A binder for this site on AlkB homolog 6 from Cypriniformes faces a mixed surface, built largely of loops, where nonpolar side chains lie among charges and exposed backbone. Covering the nonpolar groups also strips water from their polar neighbours, which then need new partners.

The target sequence is: MLLCTYITCQQCCIHTALCLFCKVYRAPKPKWTQLSGRRLQNWGGLPNPKGMLAEKLPDWLLKYTEKISALGTFAGKTANHVLVNEYKPGEGIMPHEDGPLYHPTVTTLSLGSHTLLDFYKPVCQTQSETPQTEESRYMLSLLVQRRSLLILQDDMYKFYLHGIHGVCEDILSEHVVDLSSTGAQVGNKLPRGTRVSLTIRHVPKVIWTNLLLGKK

The starting minibinder, 72 residues long, is: GLRDIAKEFAIGSIEIFAKEEGSPRPPSREEVEDFVRNFLQQFFAILGIQLDDDILELIEEIVEEVMDKYFS

Predicted structure:
């Protein structure tokens, strides 16, 4: 919590969250892509290390990207990309960083269910008195509730890795920070439901169709 | 040309989304194939190119090329 911003349901009322959840599931079939045991939707364009081939966000996403951008999260720029992830109970994602394509702030709007987001130190290739295992690099966890907005900036984006264990139930430990603000307690067991996350980012390198097709 | 640009973008997009896996195991062959096919349909649609039979055939040719390169 010291290194990130977490905003709860006052920014996303039940009516709005339900409408957004419904819009995600009404997406056309080609928009869903199955990858590594989960499915995702890519909005705002087609990312590539050389830049993003831009496509206009639909209005139902644009109002959220504009609201989040108005918080100053992207240093005065407007988010232009949304990645939707669906996580069923037992699904997760290995520790990772989001990488250099994006402005170094990531925002995640969570719908449908909570999850437990784990943070890790990066693998250090110098000086370690102990072997560097995933467990030894573990720092802390955040309880990410449904209808919340998580903002990861600076070192939390650039250096530290984040992941979600592939479990069906979360058992809250003392390593879960700021539990008092959530109403949950150490030792609580929280069964997972299906979680839909909207990862909202800004891609600075945008490629428009007229430039890509150029001399043709 | 456009064909080479489409291949490059498809491979690059796989690289971006595969990092969210965090696993030493890459996505399955079927997952990558479906991803690339869906990617190329969106790619041509964004460029304003209709997905007629000729373009759909081109997409399948590009899918095969990307699969060969990605899994080589």
């Amino acid at each position: 919590m010291l290194l990130c911003t977490y905003i709860t349901c006052q920014q996303c009322c039940i009516h709005t969250a339900l409408c957004l959840f419904c819009k995600v599931y009404r997406a056309p079939k080609p928009k869903w892509t199955q990858l590594s045991g989960r499915r995702l939707q890519n909005w705002g364009g087609l990312p590539n290390p050389k830049g993003m081939l831009a496509e206009k966000l639909p209005d139902w996403l644009l109002k959220y990207t504009e609201k989040i951008s108005a918080l100053g999260t992207f240093a005065g720029k407007t988010a232009n990309h949304v990645l939707v992830n669906e996580y069923k109970p037992g699904e997760g994602i290995m520790p990772h960083e989001d990488g250099p394509l994006y402005h170094p702030t990531v925002t995640t709007l969570s719908l449908g269910s909570h999850t437990l987001l784990d943070f890790y130190k990066p693998v250090c290739q110098t000086q370690s008195e102990t072997p560097q295992t995933e467990e030894s690099r573990y720092m802390l966890s955040l309880l990410v509730q449904r209808r919340s907005l998580l903002i990861l900036q600076d070192d939390m984006y650039k250096f530290y890795l984040h992941g979600i264990h592939g479990v069906c139930e979360d058992i809250l430990s003392e390593h879960v920070v700021d539990l008092s603000s959530t109403g949950a307690q150490v030792g609580n067991k929280l069964p997972r439901g299906t979680r839909v996350s909207l990862t909202i980012r800004h891609v600075p390198k945008v490629i428009w169709t007229n430039l890509l097709l150029g001399k043709k | 040309g456009l064909r080479d640009i489409a291949k490059e973008f498809a491979i690059g997009s796989i690289e971006i989304f595969a990092k969210e896996e965090g696993s030493p195991r890459p996505p399955s062959r079927e997952e990558v194939e479906d991803f690339v096919r869906n990617f190329l349909q969106q790619f041509f649609a964004i460029l304003g190119i209709q997905l007629d039979d000729d373009i759909l055939e081109l997409i399948e040719e590009i899918v095969e090329e990307v699969m060969d390169k990605y899994f080589s």

The binder meets the target with two helices and the loop between them. Each design mutates the parent sequence, meaning the best one so far. All structures and outcomes here are computed predictions, plausible but untested by experiment.

What does P24D/L47A do to the starting binder? The pair is predicted to be beneficial and becomes the parent sequence. In the binder's loop, D24 rests against target M94, where proline had no lasting partner. On helix 2, A47 keeps target T209 but gives up L53 and L213. The new loop contact may outweigh that loss, though neither mutation is tested alone.

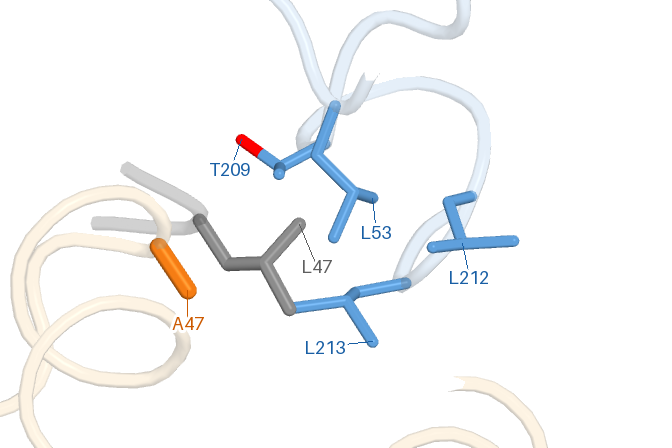
L47A is shown with the old side chain in gray, the new one in orange, and target L53, T209, L212 and L213 in blue. In every panel, a dashed line is a polar contact in that particular model; only those that persist from model to model count as bonds in the text.

How does G12R/K19A/F43L fare? It is far less likely to bind, by the model, and is dropped. In the parent sequence, G12 and K19 on helix 1 only graze the target, while F43 on helix 2 lies against target L53. The mutant cannot be placed reliably, so there are no new contacts to explain the result.

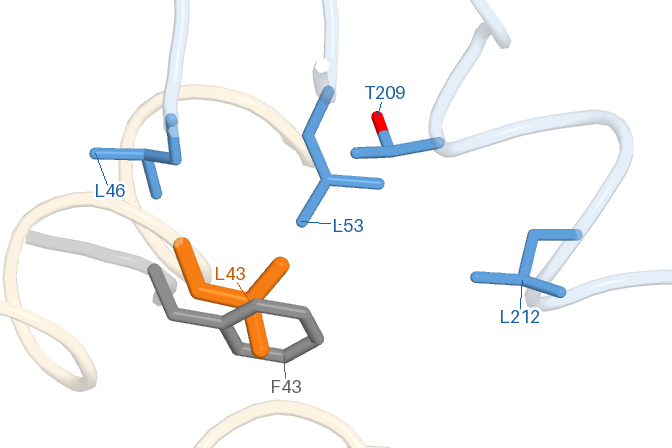
F43L is shown with target L46, L53, T209 and L212.

What follows from I16E on helix 1? The modelled interaction gets much weaker, so isoleucine stays. I16 covers target P47, N48 and P49, whereas glutamate leaves that stretch for target L101. A carboxylate is costly to remove from water, and is probably a poor substitute for a hydrocarbon against this proline-rich loop.

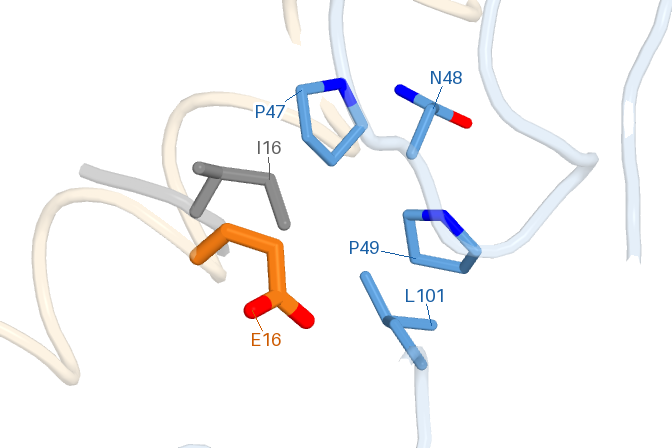
I16E appears beside target P47, N48, P49 and L101.

What happens with E8Q, also on helix 1? It is predicted to be neutral, and the parent sequence is unchanged. Glutamine still leans on target K50 but cannot form the salt bridge that glutamate makes. That charge pair seems to add little, as is common where water competes for both partners.

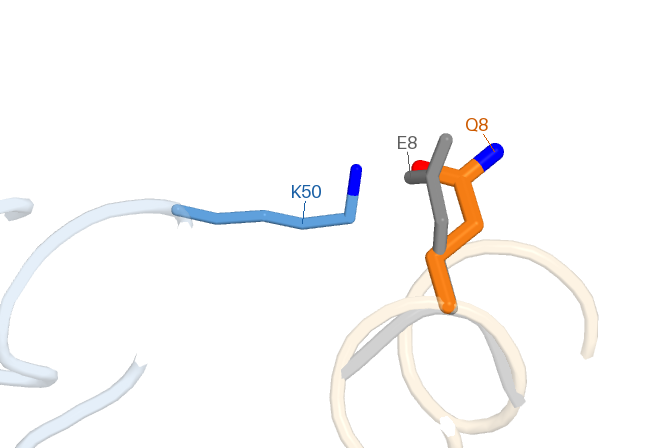
E8Q is drawn with target K50.

How does E15Y compare? It comes out ahead in the prediction and is carried forward. Glutamate at this helix 1 position touches target P49, while tyrosine spans both P49 and L101. A broad ring plausibly suits these two nonpolar side chains better, even though binder E21 loses its packing against target S36.

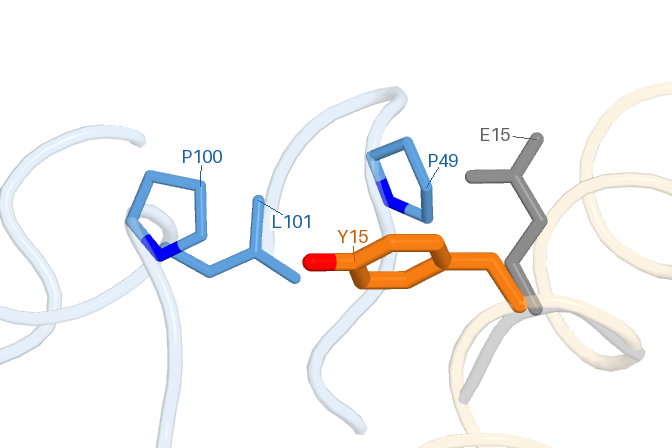
E15Y is shown with target P49, P100 and L101.

What is the effect of N38I/I46R on helix 2? The calculation strongly disfavors it, and it is set aside. N38 hydrogen-bonds to target T33 and the backbone of W32, but isoleucine merely brushes T33. R46 gains a salt bridge with target E55, yet loses isoleucine's contact with target L53 and sits near the target's positive K31. Either mutation could account for the decline.

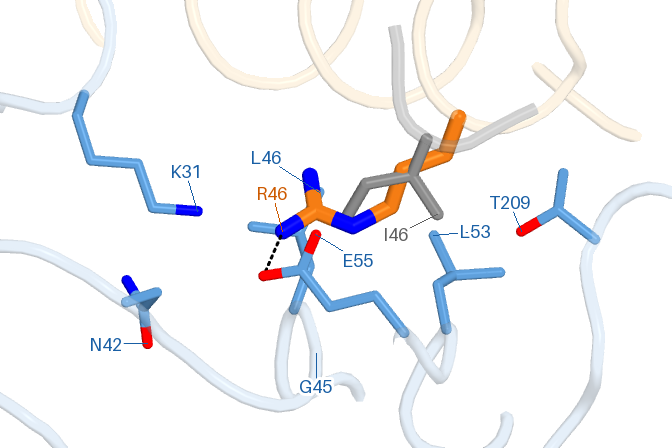
I46R is shown among target residues including K31, L46, L53 and E55.

Where does F9S/G12L/E21W leave the binder? It comes out far behind in the prediction and is not kept. On helix 1, S9 hydrogen-bonds to target P47 and N48 but lacks the ring that reached K50 and L212. L12 adds bulk against target P47 through P49, and binder Y15 loses P49. In the loop, W21 lies on target L35 and S36, bonding through its own backbone. The missing ring or crowding at position 12 may be responsible, but the three effects cannot be separated.

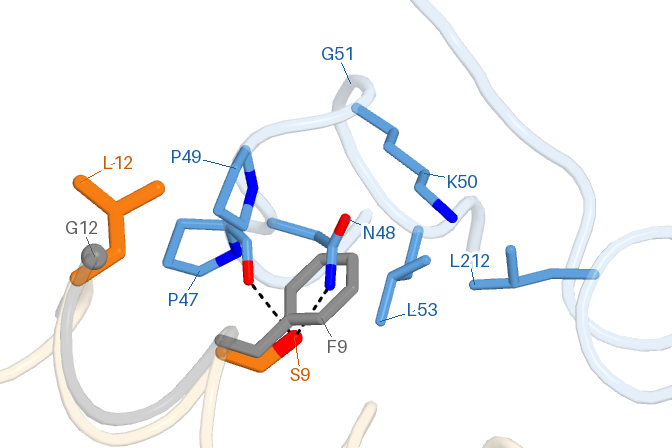
F9S and G12L appear with target P47 through G51, L53 and L212.

What about I5Y/R25L? The modelled interaction is about the same, and neither mutation is adopted. Y5 on helix 1 meets target L212 just as isoleucine does. In the loop, R25 only skims target S36, and leucine finds no regular partner. Elsewhere, binder F9 trades target K50 and L212 for L46, and binder E20 gains a salt bridge with target R38, changes that may offset each other.

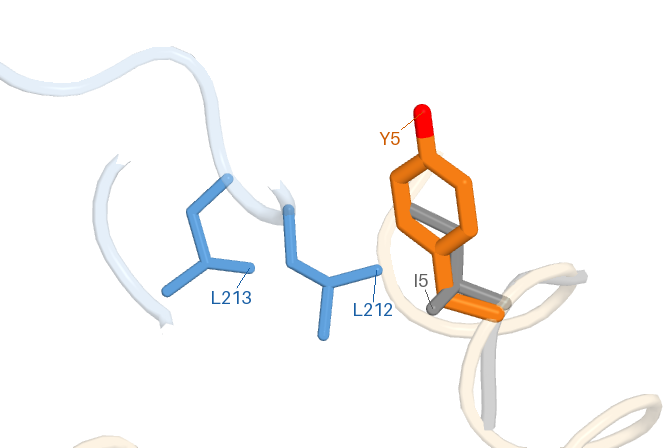
I5Y is drawn with target L212 and L213.

How does the model treat S13I/I16Y/F39Y? The combination is predicted to be strongly deleterious and is discarded. On helix 1, I13 makes only glancing contacts, as serine does, and Y16 keeps target P49 but loses P47 and N48. Binder Y15 also loses both its partners, suggesting that the added bulk unseats this part of the helix. On helix 2, Y39 stays on target L46 and adds a hydrogen bond to N48.

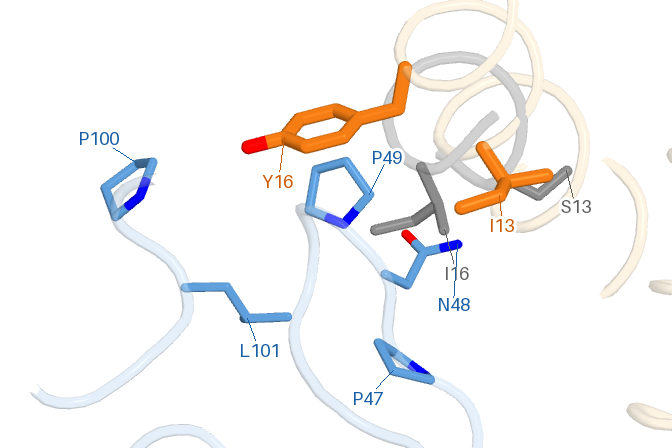
I16Y and S13I are shown with target P47, N48, P49, P100 and L101.

What does D24L do in the loop? It is less likely to bind, by the model, so aspartate remains. Leucine leaves target M94 for G37, E91, G92 and G166, and the binder shifts position. Its loop gains backbone hydrogen bonds to target S36 and M94, but binder Y15 loses target P49 and L101, and binder F9 loses target K50. The local gains appear to come at the expense of helix 1.

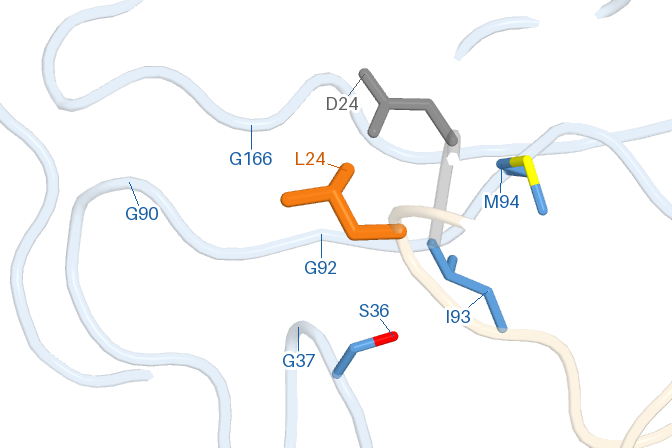
D24L is shown with the old binder laid onto the new pose, near target residues including S36, G37, G92, M94 and G166.

What comes of G22P/F39Y/A47L? It is favored by the calculation and becomes the parent sequence. In the loop, P22 exchanges glycine's backbone hydrogen bond with target M94 for packing against I93, M94 and H96, and may also stiffen the chain. On helix 2, Y39 keeps target L46 while hydrogen-bonding to N48 and the backbone of P47. The restored L47 regains target L53 and L213. No single mutation can take the credit, and the earlier design containing F39Y shows that this change alone does not guarantee a gain.

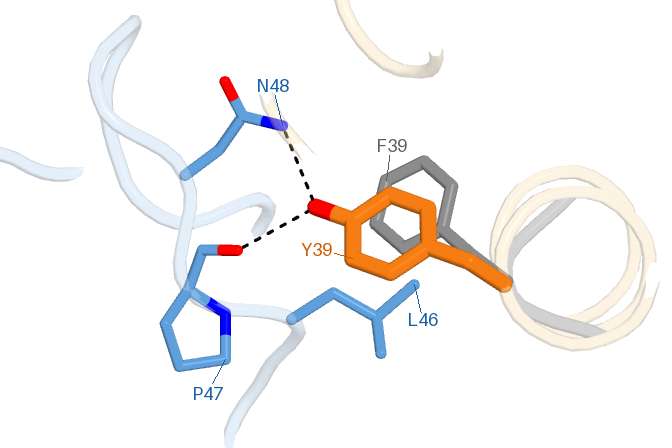
F39Y appears beside target L46, P47 and N48.

How does E21R/Q42E turn out? The modelled interaction gets much weaker, and the parent sequence stands. In the loop, R21 loses glutamate's hydrogen bonds to target S36 and lies on L35 and L40, while binder E20 loses its salt bridge with target R38. On helix 2, E42 trades glutamine's hydrogen bonds to target P30 and T33 for a salt bridge with K31, close to the target's negative E55. Lost hydrogen bonds and repulsion are both plausible causes.

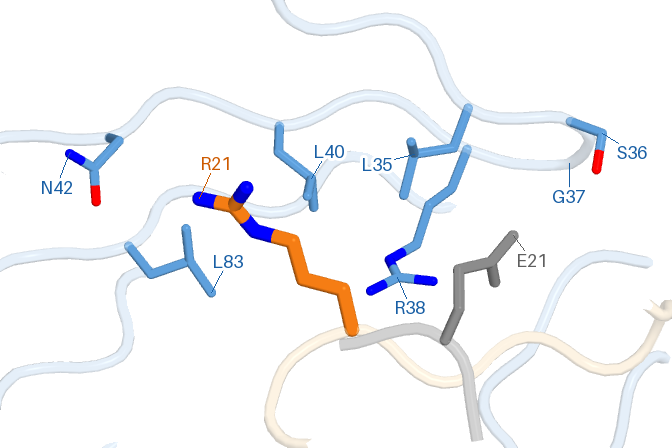
E21R is shown among target residues including L35, S36, R38 and L40.

What changes with L47Y on helix 2? It comes out level in the prediction, and leucine is retained. Tyrosine keeps target L53, T209 and L213 and adds L212. The position seems to have room for a ring, but the extra contact brings no predicted benefit.

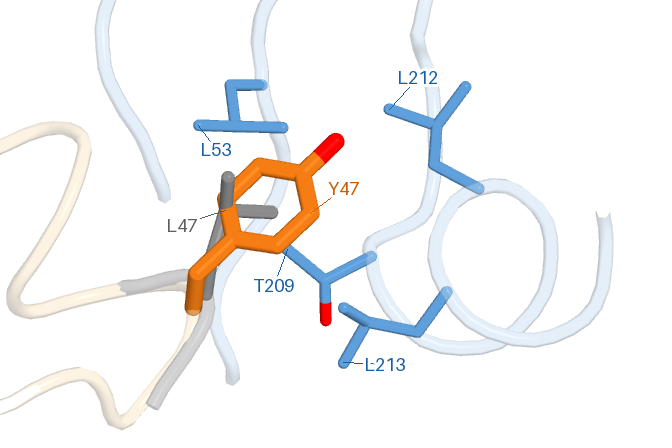
L47Y is drawn with target L53, T209, L212 and L213.

What results from F9Y/A18F/E21N? It is about as likely to bind, by the model, and is not carried forward. On helix 1, Y9 keeps target N48 but exchanges L53 and L212 for K50 and a hydrogen bond to the G51 backbone. Binder position 18 has no consistent contact with either side chain. In the loop, N21 preserves contact with target L35 and a hydrogen bond to S36, hinting that a negative charge is dispensable here.

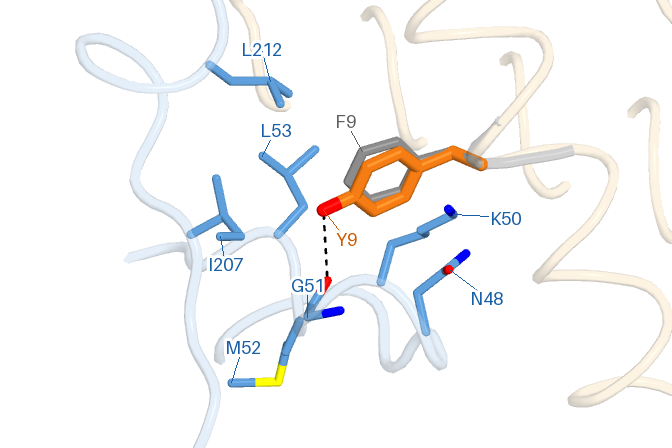
F9Y is shown with target residues including N48, K50, G51, L53 and L212.

How does E21F/Q42R/F43L fare? It is strongly disfavored by the calculation and is dropped. F21 abandons target L35 and S36 for L40 and L83. R42 loses glutamine's hydrogen bonds, bonds instead to the backbone of target N42, and pairs with target E55 while approaching the like-charged K31. L43 touches target L46 in place of L53 and L212. Any of the three may contribute to the loss.

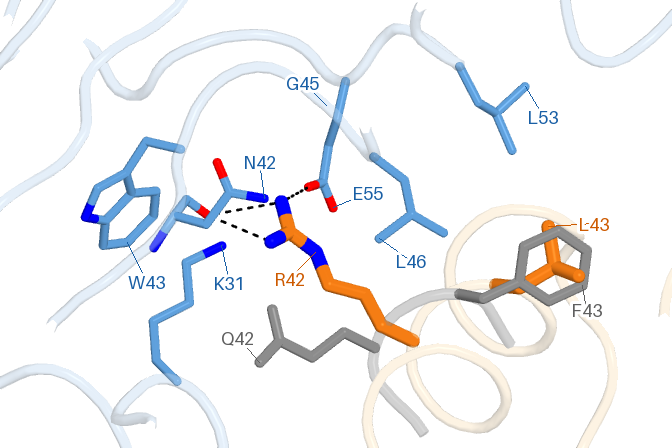
Q42R and F43L appear with target residues including K31, N42, L46, L53 and E55.

The best design overall carries E15Y/G22P/P24D/F39Y, with position 47 back at its original leucine. It comes out far ahead of the start in the prediction, and its interface is modelled with confidence.

Its sequence is: GLRDIAKEFAIGSIYIFAKEEPSDRPPSREEVEDFVRNYLQQFFAILGIQLDDDILELIEEIVEEVMDKYFS

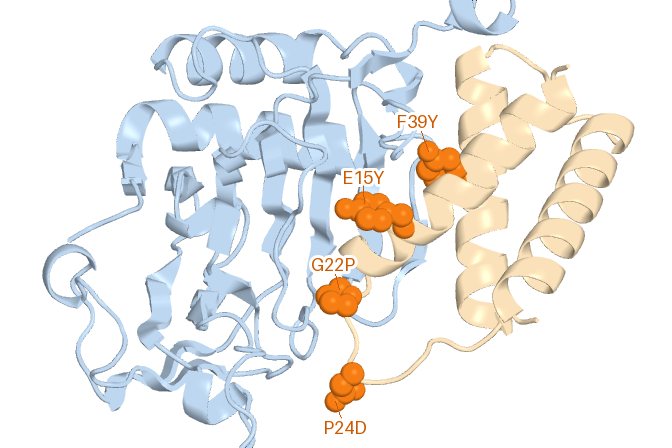
The whole final complex is shown with the target in pale blue, the binder in pale orange, and side chains that differ from the start as orange spheres.

The predictions favor a binder that holds the target's L46 to P49 stretch with both helices. On helix 1, the clearest evidence supports tyrosine at 15, spanning target P49 and L101, and a nonpolar isoleucine at 16. An aromatic ring at 9 also appears suitable. On helix 2, the favored design places hydrophobic F43, I46 and L47 around target L53, with room for tyrosine at 47. It uses uncharged N38, Y39 and Q42 for hydrogen bonds to target backbone and side chains. In the loop, it has a modestly sized hydrogen-bonding residue at 21 for target S36, with P22 and D24 against target M94. Most of these helix 2 and loop preferences are inferred from combined mutations.

The predictions argue against glutamate at binder position 16 and leucine at 24. Less directly, they disfavor added bulk at 12, 13 and 16, large side chains at 21, and smaller replacements for the rings at 9 and 43. Charges at 42 or 46 also look risky, because the target's K31 and E55 lie close enough that a side chain attracted to one can be repelled by the other.